# A helical minibinder for an Ead/Ea22-like protein

The target was an Ead/Ea22-like family protein, or possibly one domain of it, with this sequence: MSNIDKQALLGADKHANQHRLSRLIIEANSAELRAIAEAVEQYTDQLIAALADSEKRIAELEARKVNLSKLSVGEVMYVSGFSRDYAEGWCAGNDNAIHEIRTAGIKVKGG

The starting design was a three-helix minibinder of 65 residues: DSKEAKQIKKNLDAATGVVDSIEDANKNGGSIKTAIREFEKVLADSPPVVGEAAARAREVLAKVN

The site on the target was mostly helical. One stretch presented K14, N17, R20, L21 and L24, and a loop at A28 and N29 led into a long helix. That helix carried a largely nonpolar strip, including L33, I36, V40, Y43, L47 and L51, between the acidic residues E32 and E55.

All structures and binding changes described here were computed, not measured. In each trial a script made a pair of changes to the best design so far, called the incumbent.

## Trial 1: L12V/V64L

Binder L12, in helix 1, lay against target T44, L47 and I48, while V64, in helix 3, met target E32 and I36. In terms of predicted binding, L12V/V64L was a step backward from the incumbent and was dropped.

V12 gained a backbone hydrogen bond to target N17 but lost T44 and I48, whereas L64 kept its partners and added target A35. Poorer filling of the nonpolar surface at position 12 was a plausible cause, though neither change was tested alone.

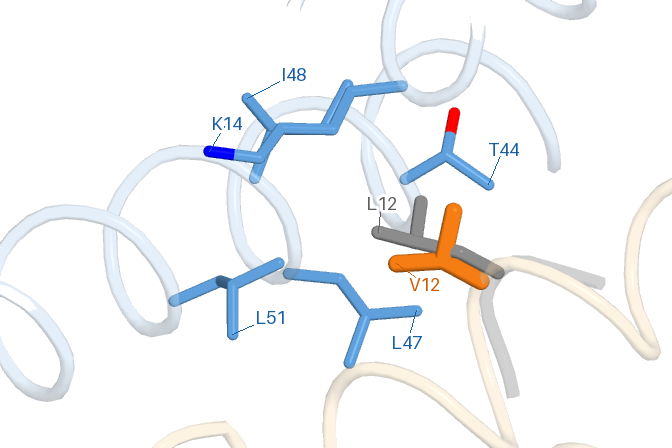
Binder L12V near target T44, L47 and I48, with the old side chain gray, the new one orange and target residues blue. Throughout, dashed lines are the polar contacts of just the one model drawn; a bond that most other predictions lack is treated as absent in the text.

## Trial 2: D1E/F39I

The binder's terminal D1 made a backbone hydrogen bond to target S54, and F39, in helix 2, spanned target A39, V40 and Y43. The D1E/F39I substitutions reduced predicted affinity and were discarded.

E1 preserved the hydrogen bond, but I39 reached only target V40. A branched aliphatic side chain probably could not cover the patch as broadly as the aromatic ring had.

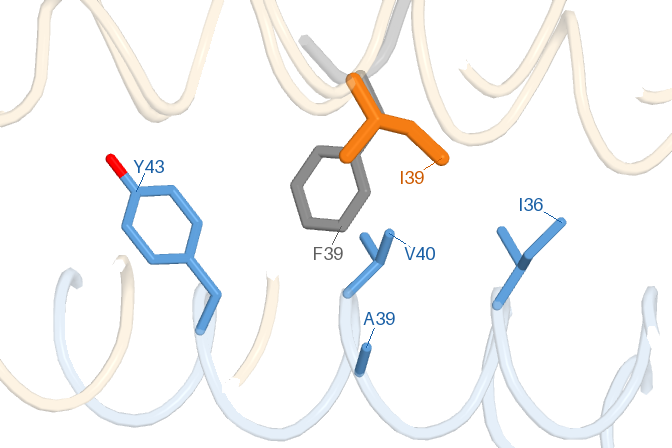
Binder F39I beside target I36, A39, V40 and Y43.

## Trial 3: D20Y/V64N

Binder D20, in helix 1, formed a salt bridge with target R20, and V64 rested on target E32 and I36. The computed verdict on D20Y/V64N was weaker binding, so the incumbent stood.

Y20 lay against the arginine without pairing with its charge, and N64 only grazed the target. Either the missing charge or a polar amide beside nonpolar target I36 could have been responsible.

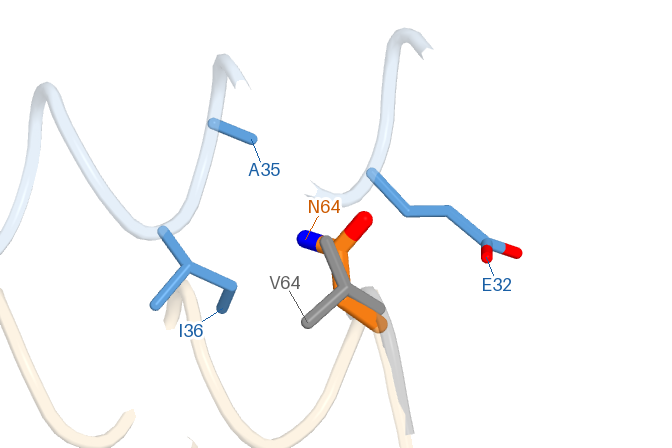
Binder V64N beside target E32, A35 and I36.

## Trial 4: I32Q/A57S

Binder I32, in helix 2, contacted target E32, L33 and I36, while A57, in helix 3, scarcely reached target A39. The I32Q/A57S variant's modelled affinity appeared higher, and it became the incumbent.

Q32 retained target E32 and I36 but not L33, and S57 only brushed target A39 and Y43. Glutamine may have suited the acidic edge of the site, but the contacts did not explain the gain.

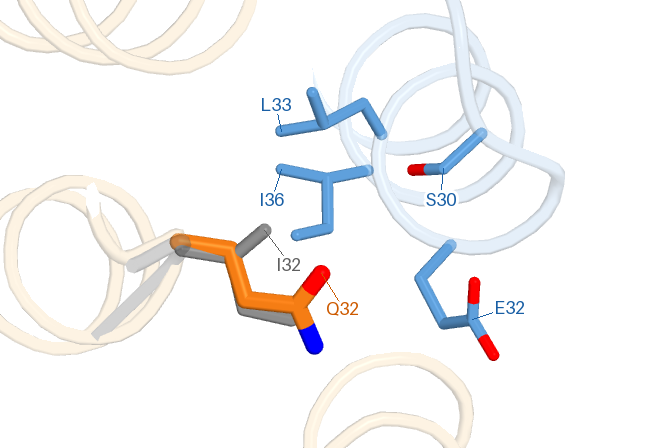
Binder I32Q near target E32, L33 and I36.

## Trial 5: E4K/S46D

Binder E4, in helix 1, formed a salt bridge with target R57, and the loop residue S46 touched and hydrogen-bonded to target Y43. For predicted binding, E4K/S46D was a large step backward and was rejected.

K4 found no stable partner, while D46 kept both interactions with the tyrosine. Reversing a charge near the arginine was probably costly, though partly burying a carboxylate at position 46 could also have hurt.

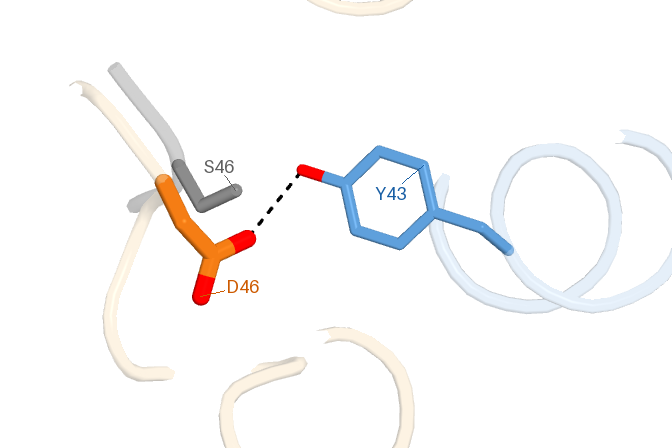
Binder S46D beside target Y43.

## Trial 6: V19Y/F39V

Binder V19, in helix 1, sat among target N17, R20 and L21, and F39 covered target A39, V40 and Y43. The V19Y/F39V substitutions sharply reduced predicted affinity and were not kept.

Y19 added contact with target V40 and a hydrogen bond to Q18, while V39 touched only target V40. As in trial 2, losing the phenylalanine ring was a likely cost, and the bulky tyrosine may also have fitted poorly despite its extra contacts.

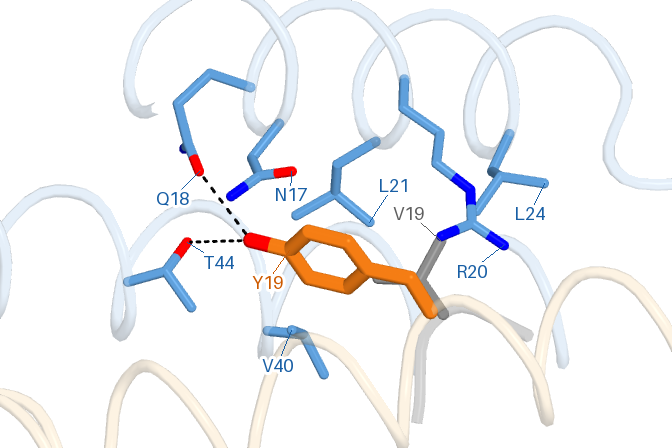
Binder V19Y among target N17, Q18, R20, L21 and V40.

## Trial 7: L12R/I22F

Along binder helix 1, L12 met target T44, L47 and I48, and I22 nestled against target L24, I36 and A37. The prediction for L12R/I22F was far weaker binding, and the incumbent remained.

R12 left the nonpolar patch for a salt bridge with target D13. F22 contacted target L33, I36 and V40, giving up L24 and A37. The new ion pair apparently could not offset disturbed packing at one or both positions.

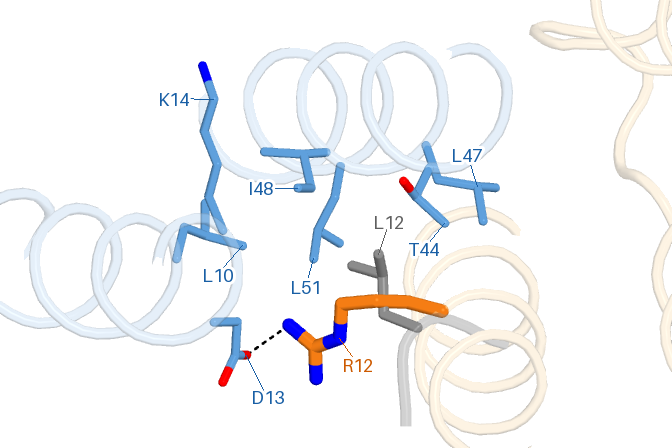
Binder L12R with target D13, T44, L47 and I48.

## Trial 8: A5K/I22V

Binder A5, in helix 1, lay at the fringe of target L51, S54 and I58, while I22 bridged target L24, I36 and A37. The A5K/I22V variant's computed affinity appeared lower than the incumbent's, and it was set aside.

K5 now lay along target L51, E55 and I58, but V22 retained only target L24. Valine was probably too short to engage both target helices.

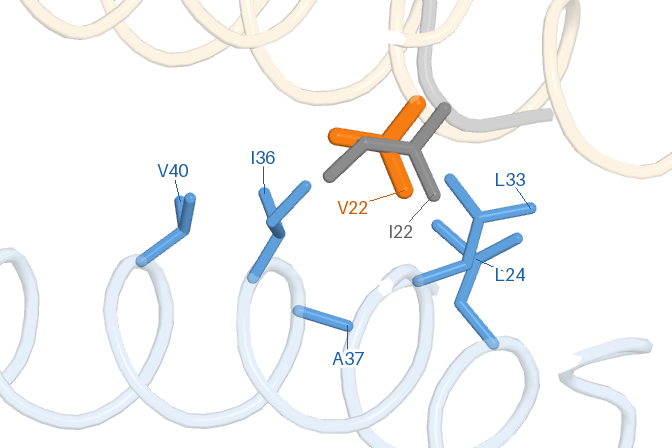
Binder I22V near target L24, I36 and A37.

## Trial 9: D1S/V19I

In the incumbent, binder D1 only skimmed target S54 and I58, and V19 contacted target N17, R20 and L21. In terms of predicted binding, D1S/V19I was an improvement, and it was carried forward alongside I32Q/A57S.

Both new residues kept the same neighbours, so the contacts offered no clear reason. Isoleucine may have filled its space more snugly, or removing the terminal aspartate's charge may have helped.

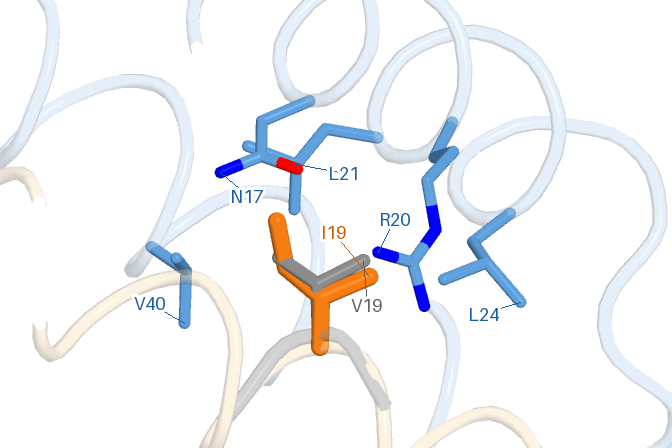
Binder V19I among target N17, R20 and L21.

## Trial 10: V49A/S57A

The binder loop residue V49 rested on target A50, and S57 lightly touched target A39 and Y43. The V49A/S57A substitutions were about neutral for predicted affinity, leaving the incumbent in place.

Both alanines made only marginal contact, suggesting that the valine had contributed little. Tolerance of the reversal at position 57 also hinted, without proof, that I32Q had mattered more in trial 4.

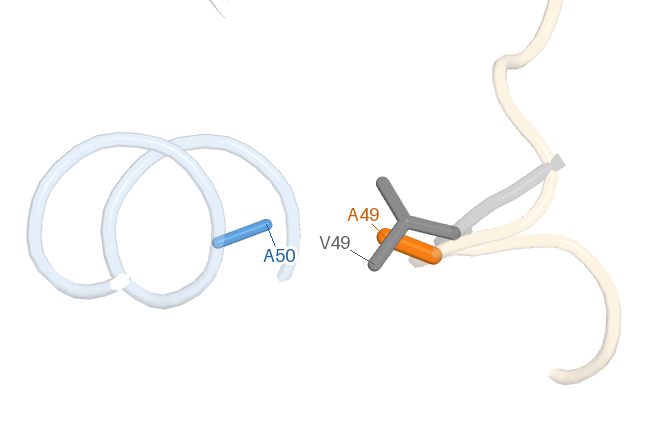
Binder V49A beside target A50.

## Trial 11: I8N/A25Y

In binder helix 1, I8 lay across target L47, A50 and L51, and A25 touched target L33. The computed verdict on I8N/A25Y was much weaker binding, and the pair was dropped.

N8 kept only target L51, and Y25 had no lasting contact. Binder K9 lost a salt bridge to target E55, and binder N11 its hydrogen bond to target Y43. An amide on the leucine-rich surface was a likely liability, though the tyrosine may also have been too large to replace alanine.

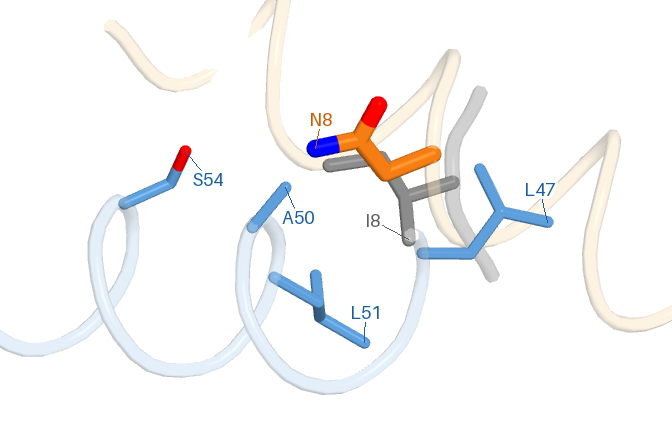
Binder I8N near target L47, A50 and L51.

## Trial 12: D20E/L43M

Binder D20 paired with target R20, and L43, in helix 2, leaned on target Y43. The D20E/L43M variant's predicted affinity seemed about the same as that of the incumbent, which was retained.

E20 lost the salt bridge, while M43 maintained the tyrosine contact. That ion pair was apparently dispensable here, perhaps because binder E23 also engaged the arginine, and methionine seemed an adequate nonpolar substitute.

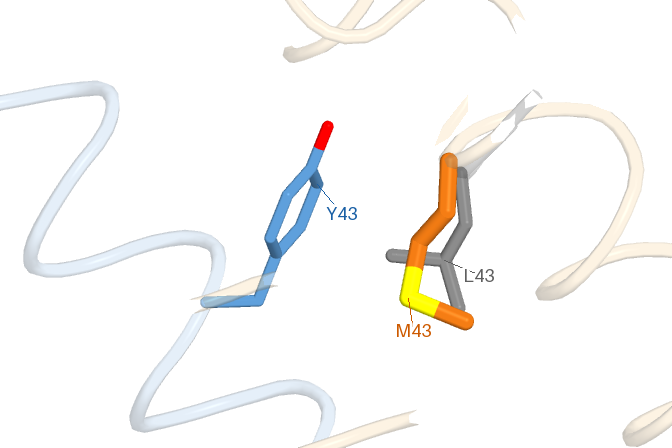
Binder L43M beside target Y43.

## Trial 13: I8V/S46N

Binder I8 contacted target L47, A50 and L51, and S46 hydrogen-bonded to target Y43. In modelled binding, I8V/S46N was neither a gain nor a loss, and it was not adopted.

V8 held target L47 and A50, both of which N8 had lost, suggesting that nonpolar character mattered more than length. N46 preserved the hydrogen bond without introducing a charge.

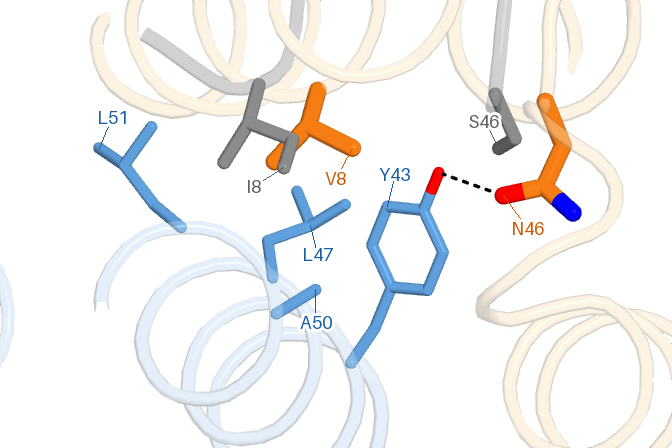
Binder I8V/S46N with target Y43, L47, A50 and L51.

## Trial 14: N26L/S46A

Binder N26, late in helix 1, touched target A28 and made hydrogen bonds with N29, while S46 bonded to target Y43. The N26L/S46A substitutions left predicted affinity essentially unchanged, and the incumbent stayed.

These hydrogen bonds disappeared. L26 instead lay against target E27, A28, N29 and L33, and A46 still touched the tyrosine. Added packing may have compensated, or the bonds may have offered little advantage over bonds to water.

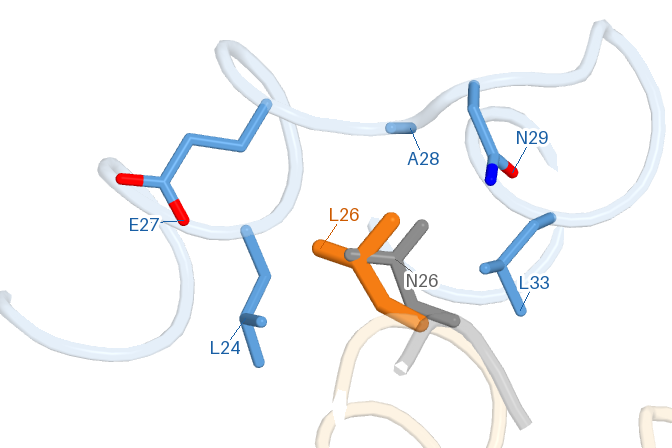
Binder N26L near target E27, A28, N29 and L33.

## Trial 15: S1E/I22K

Binder S1 made only glancing contact with target S54 and I58, whereas I22 sat against target L24, I36 and A37. The prediction for S1E/I22K was far weaker binding, and the variant was rejected.

No reliable bound arrangement emerged, so new contacts could not be assigned. A charged lysine facing a nonpolar pocket was the likelier cause, although the glutamate could not be excluded.

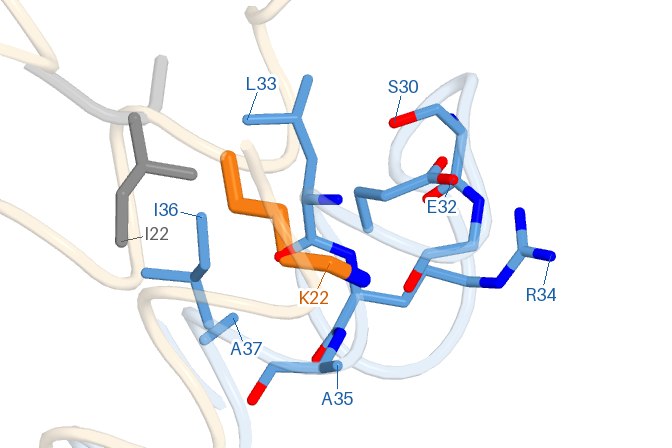
Binder I22K, overlaid on the incumbent's pose, near target L33, I36 and A37.

## Trial 16: I22L/N26Q

Binder I22 occupied the pocket of target L24, I36 and A37, and N26 engaged the target loop at A28 and N29. The I22L/N26Q variant's computed affinity appeared level with the incumbent's, so it was not carried forward.

L22 kept the same partners, and Q26 hydrogen-bonded to the backbone of target E27 and N29. Unlike valine, phenylalanine or lysine, leucine matched isoleucine in both size and nonpolar character, which probably explained the tolerance.

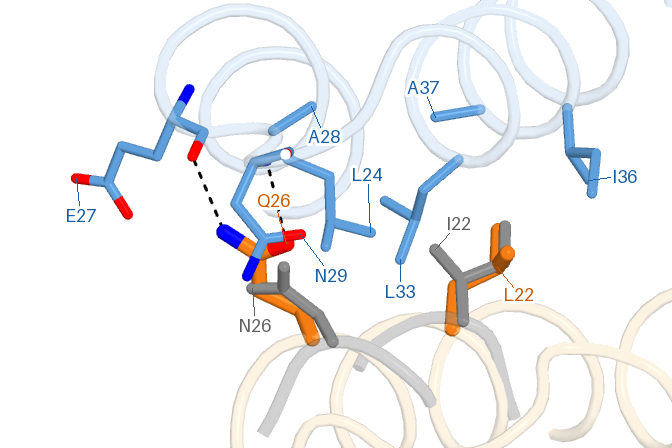
Binder I22L/N26Q with target L24, E27, N29, I36 and A37.

## Trial 17: S46L/S57V

Binder S46 hydrogen-bonded to target Y43, and S57 sat at the margin of target A39 and Y43. For predicted binding, S46L/S57V brought neither gain nor loss, and the incumbent held.

L46 largely withdrew from the tyrosine as V57 settled against it. The effects may have cancelled, or both may have been small.

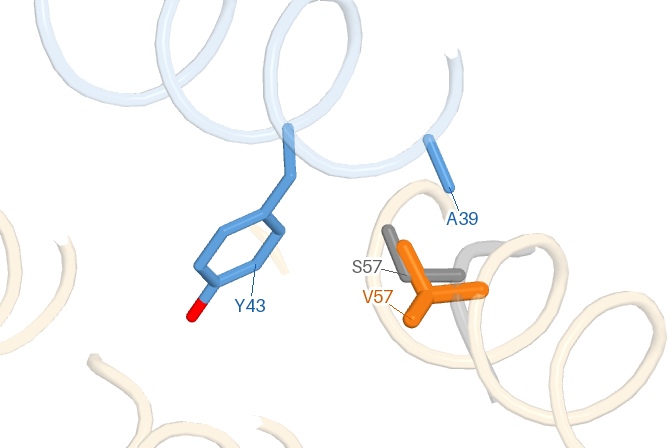
Binder S57V beside target A39 and Y43.

## Trial 18: A5G/D13G

In binder helix 1, A5 grazed target L51, S54 and E55, and D13 formed a salt bridge with target K14. The A5G/D13G substitutions were roughly neutral for expected affinity and were not retained.

G5 remained peripheral and G13 had no steady partner. The bridge from binder K9 to target E55 also vanished, suggesting that neither ion pair contributed much.

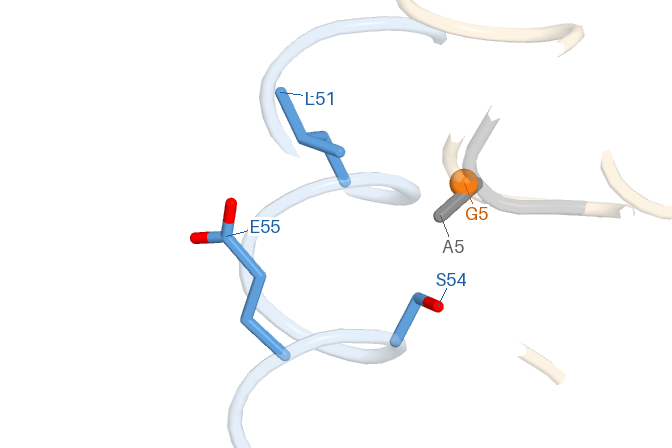
Binder A5G near target L51, S54 and E55.

## Trial 19: V18T/I19V

Binder V18, in helix 1, hardly reached target V40, while I19 contacted target N17, R20 and L21. The computed verdict on V18T/I19V was no appreciable difference, and the incumbent stood.

T18 stayed marginal, and V19 kept the same partners. Restoring valine at no evident cost cautioned against crediting the gain in trial 9 to isoleucine alone.

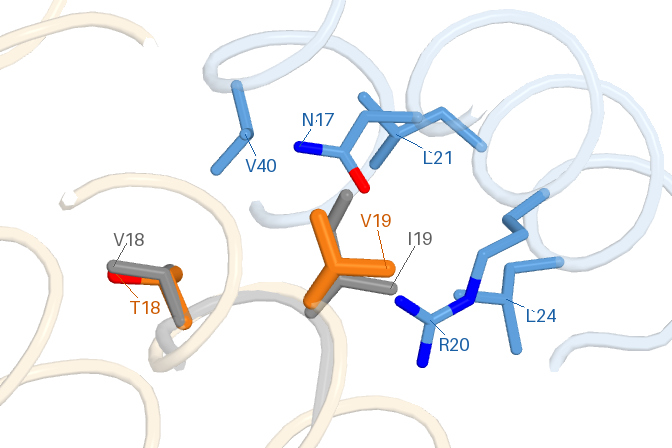
Binder V18T/I19V with target N17, R20, L21 and V40.

## The resulting design

The best design came from trial 9 and carried D1S/V19I/I32Q/A57S: SSKEAKQIKKNLDAATGVIDSIEDANKNGGSQKTAIREFEKVLADSPPVVGEAAARSREVLAKVN

It was predicted to bind far better than the starting design, and its interface was modelled with confidence.

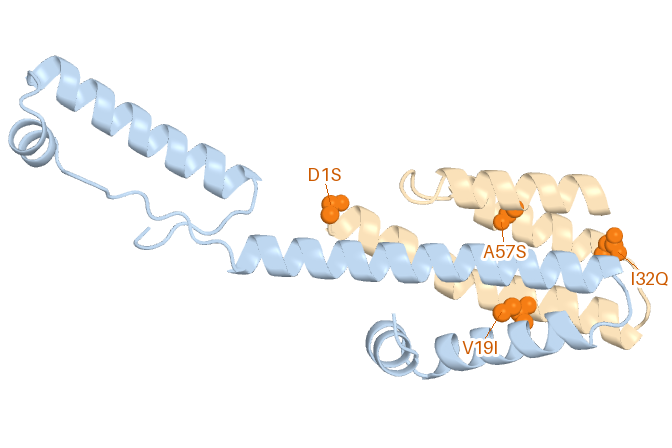
The final complex, with the target pale blue, the binder pale orange and the side chains of D1S/V19I/I32Q/A57S as orange spheres.

## What this target wants from a binder

The predictions favored well-fitted nonpolar side chains along the target's helices, although paired changes left each assignment an inference. Binder position 22 suited isoleucine or leucine against target L24, I36 and A37. Positions 8 and 19 accepted isoleucine or valine. Position 12 fared best with leucine against target T44, L47 and I48, and position 39 with phenylalanine across target A39, V40 and Y43.

At the rim, the predictions favored a binder with uncharged polar residues at positions 1 and 32, and allowed variety at 26, 46 and 57. The side-chain hydrogen bonds at 26 and 46 and the salt bridges at 13 and 20 appeared dispensable.

The changes to avoid, judged by the pairs predicted to bind worse, were charged or polar residues at binder positions 8, 12 and 22, shorter side chains at 12 and 22, and loss of the ring at 39. Aromatic bulk at 19, 22 or 25, lysine at 4, aspartate at 46 and replacement of V64 were also suspect. New contacts elsewhere did not rescue predicted binding in variants that disrupted the central nonpolar fit.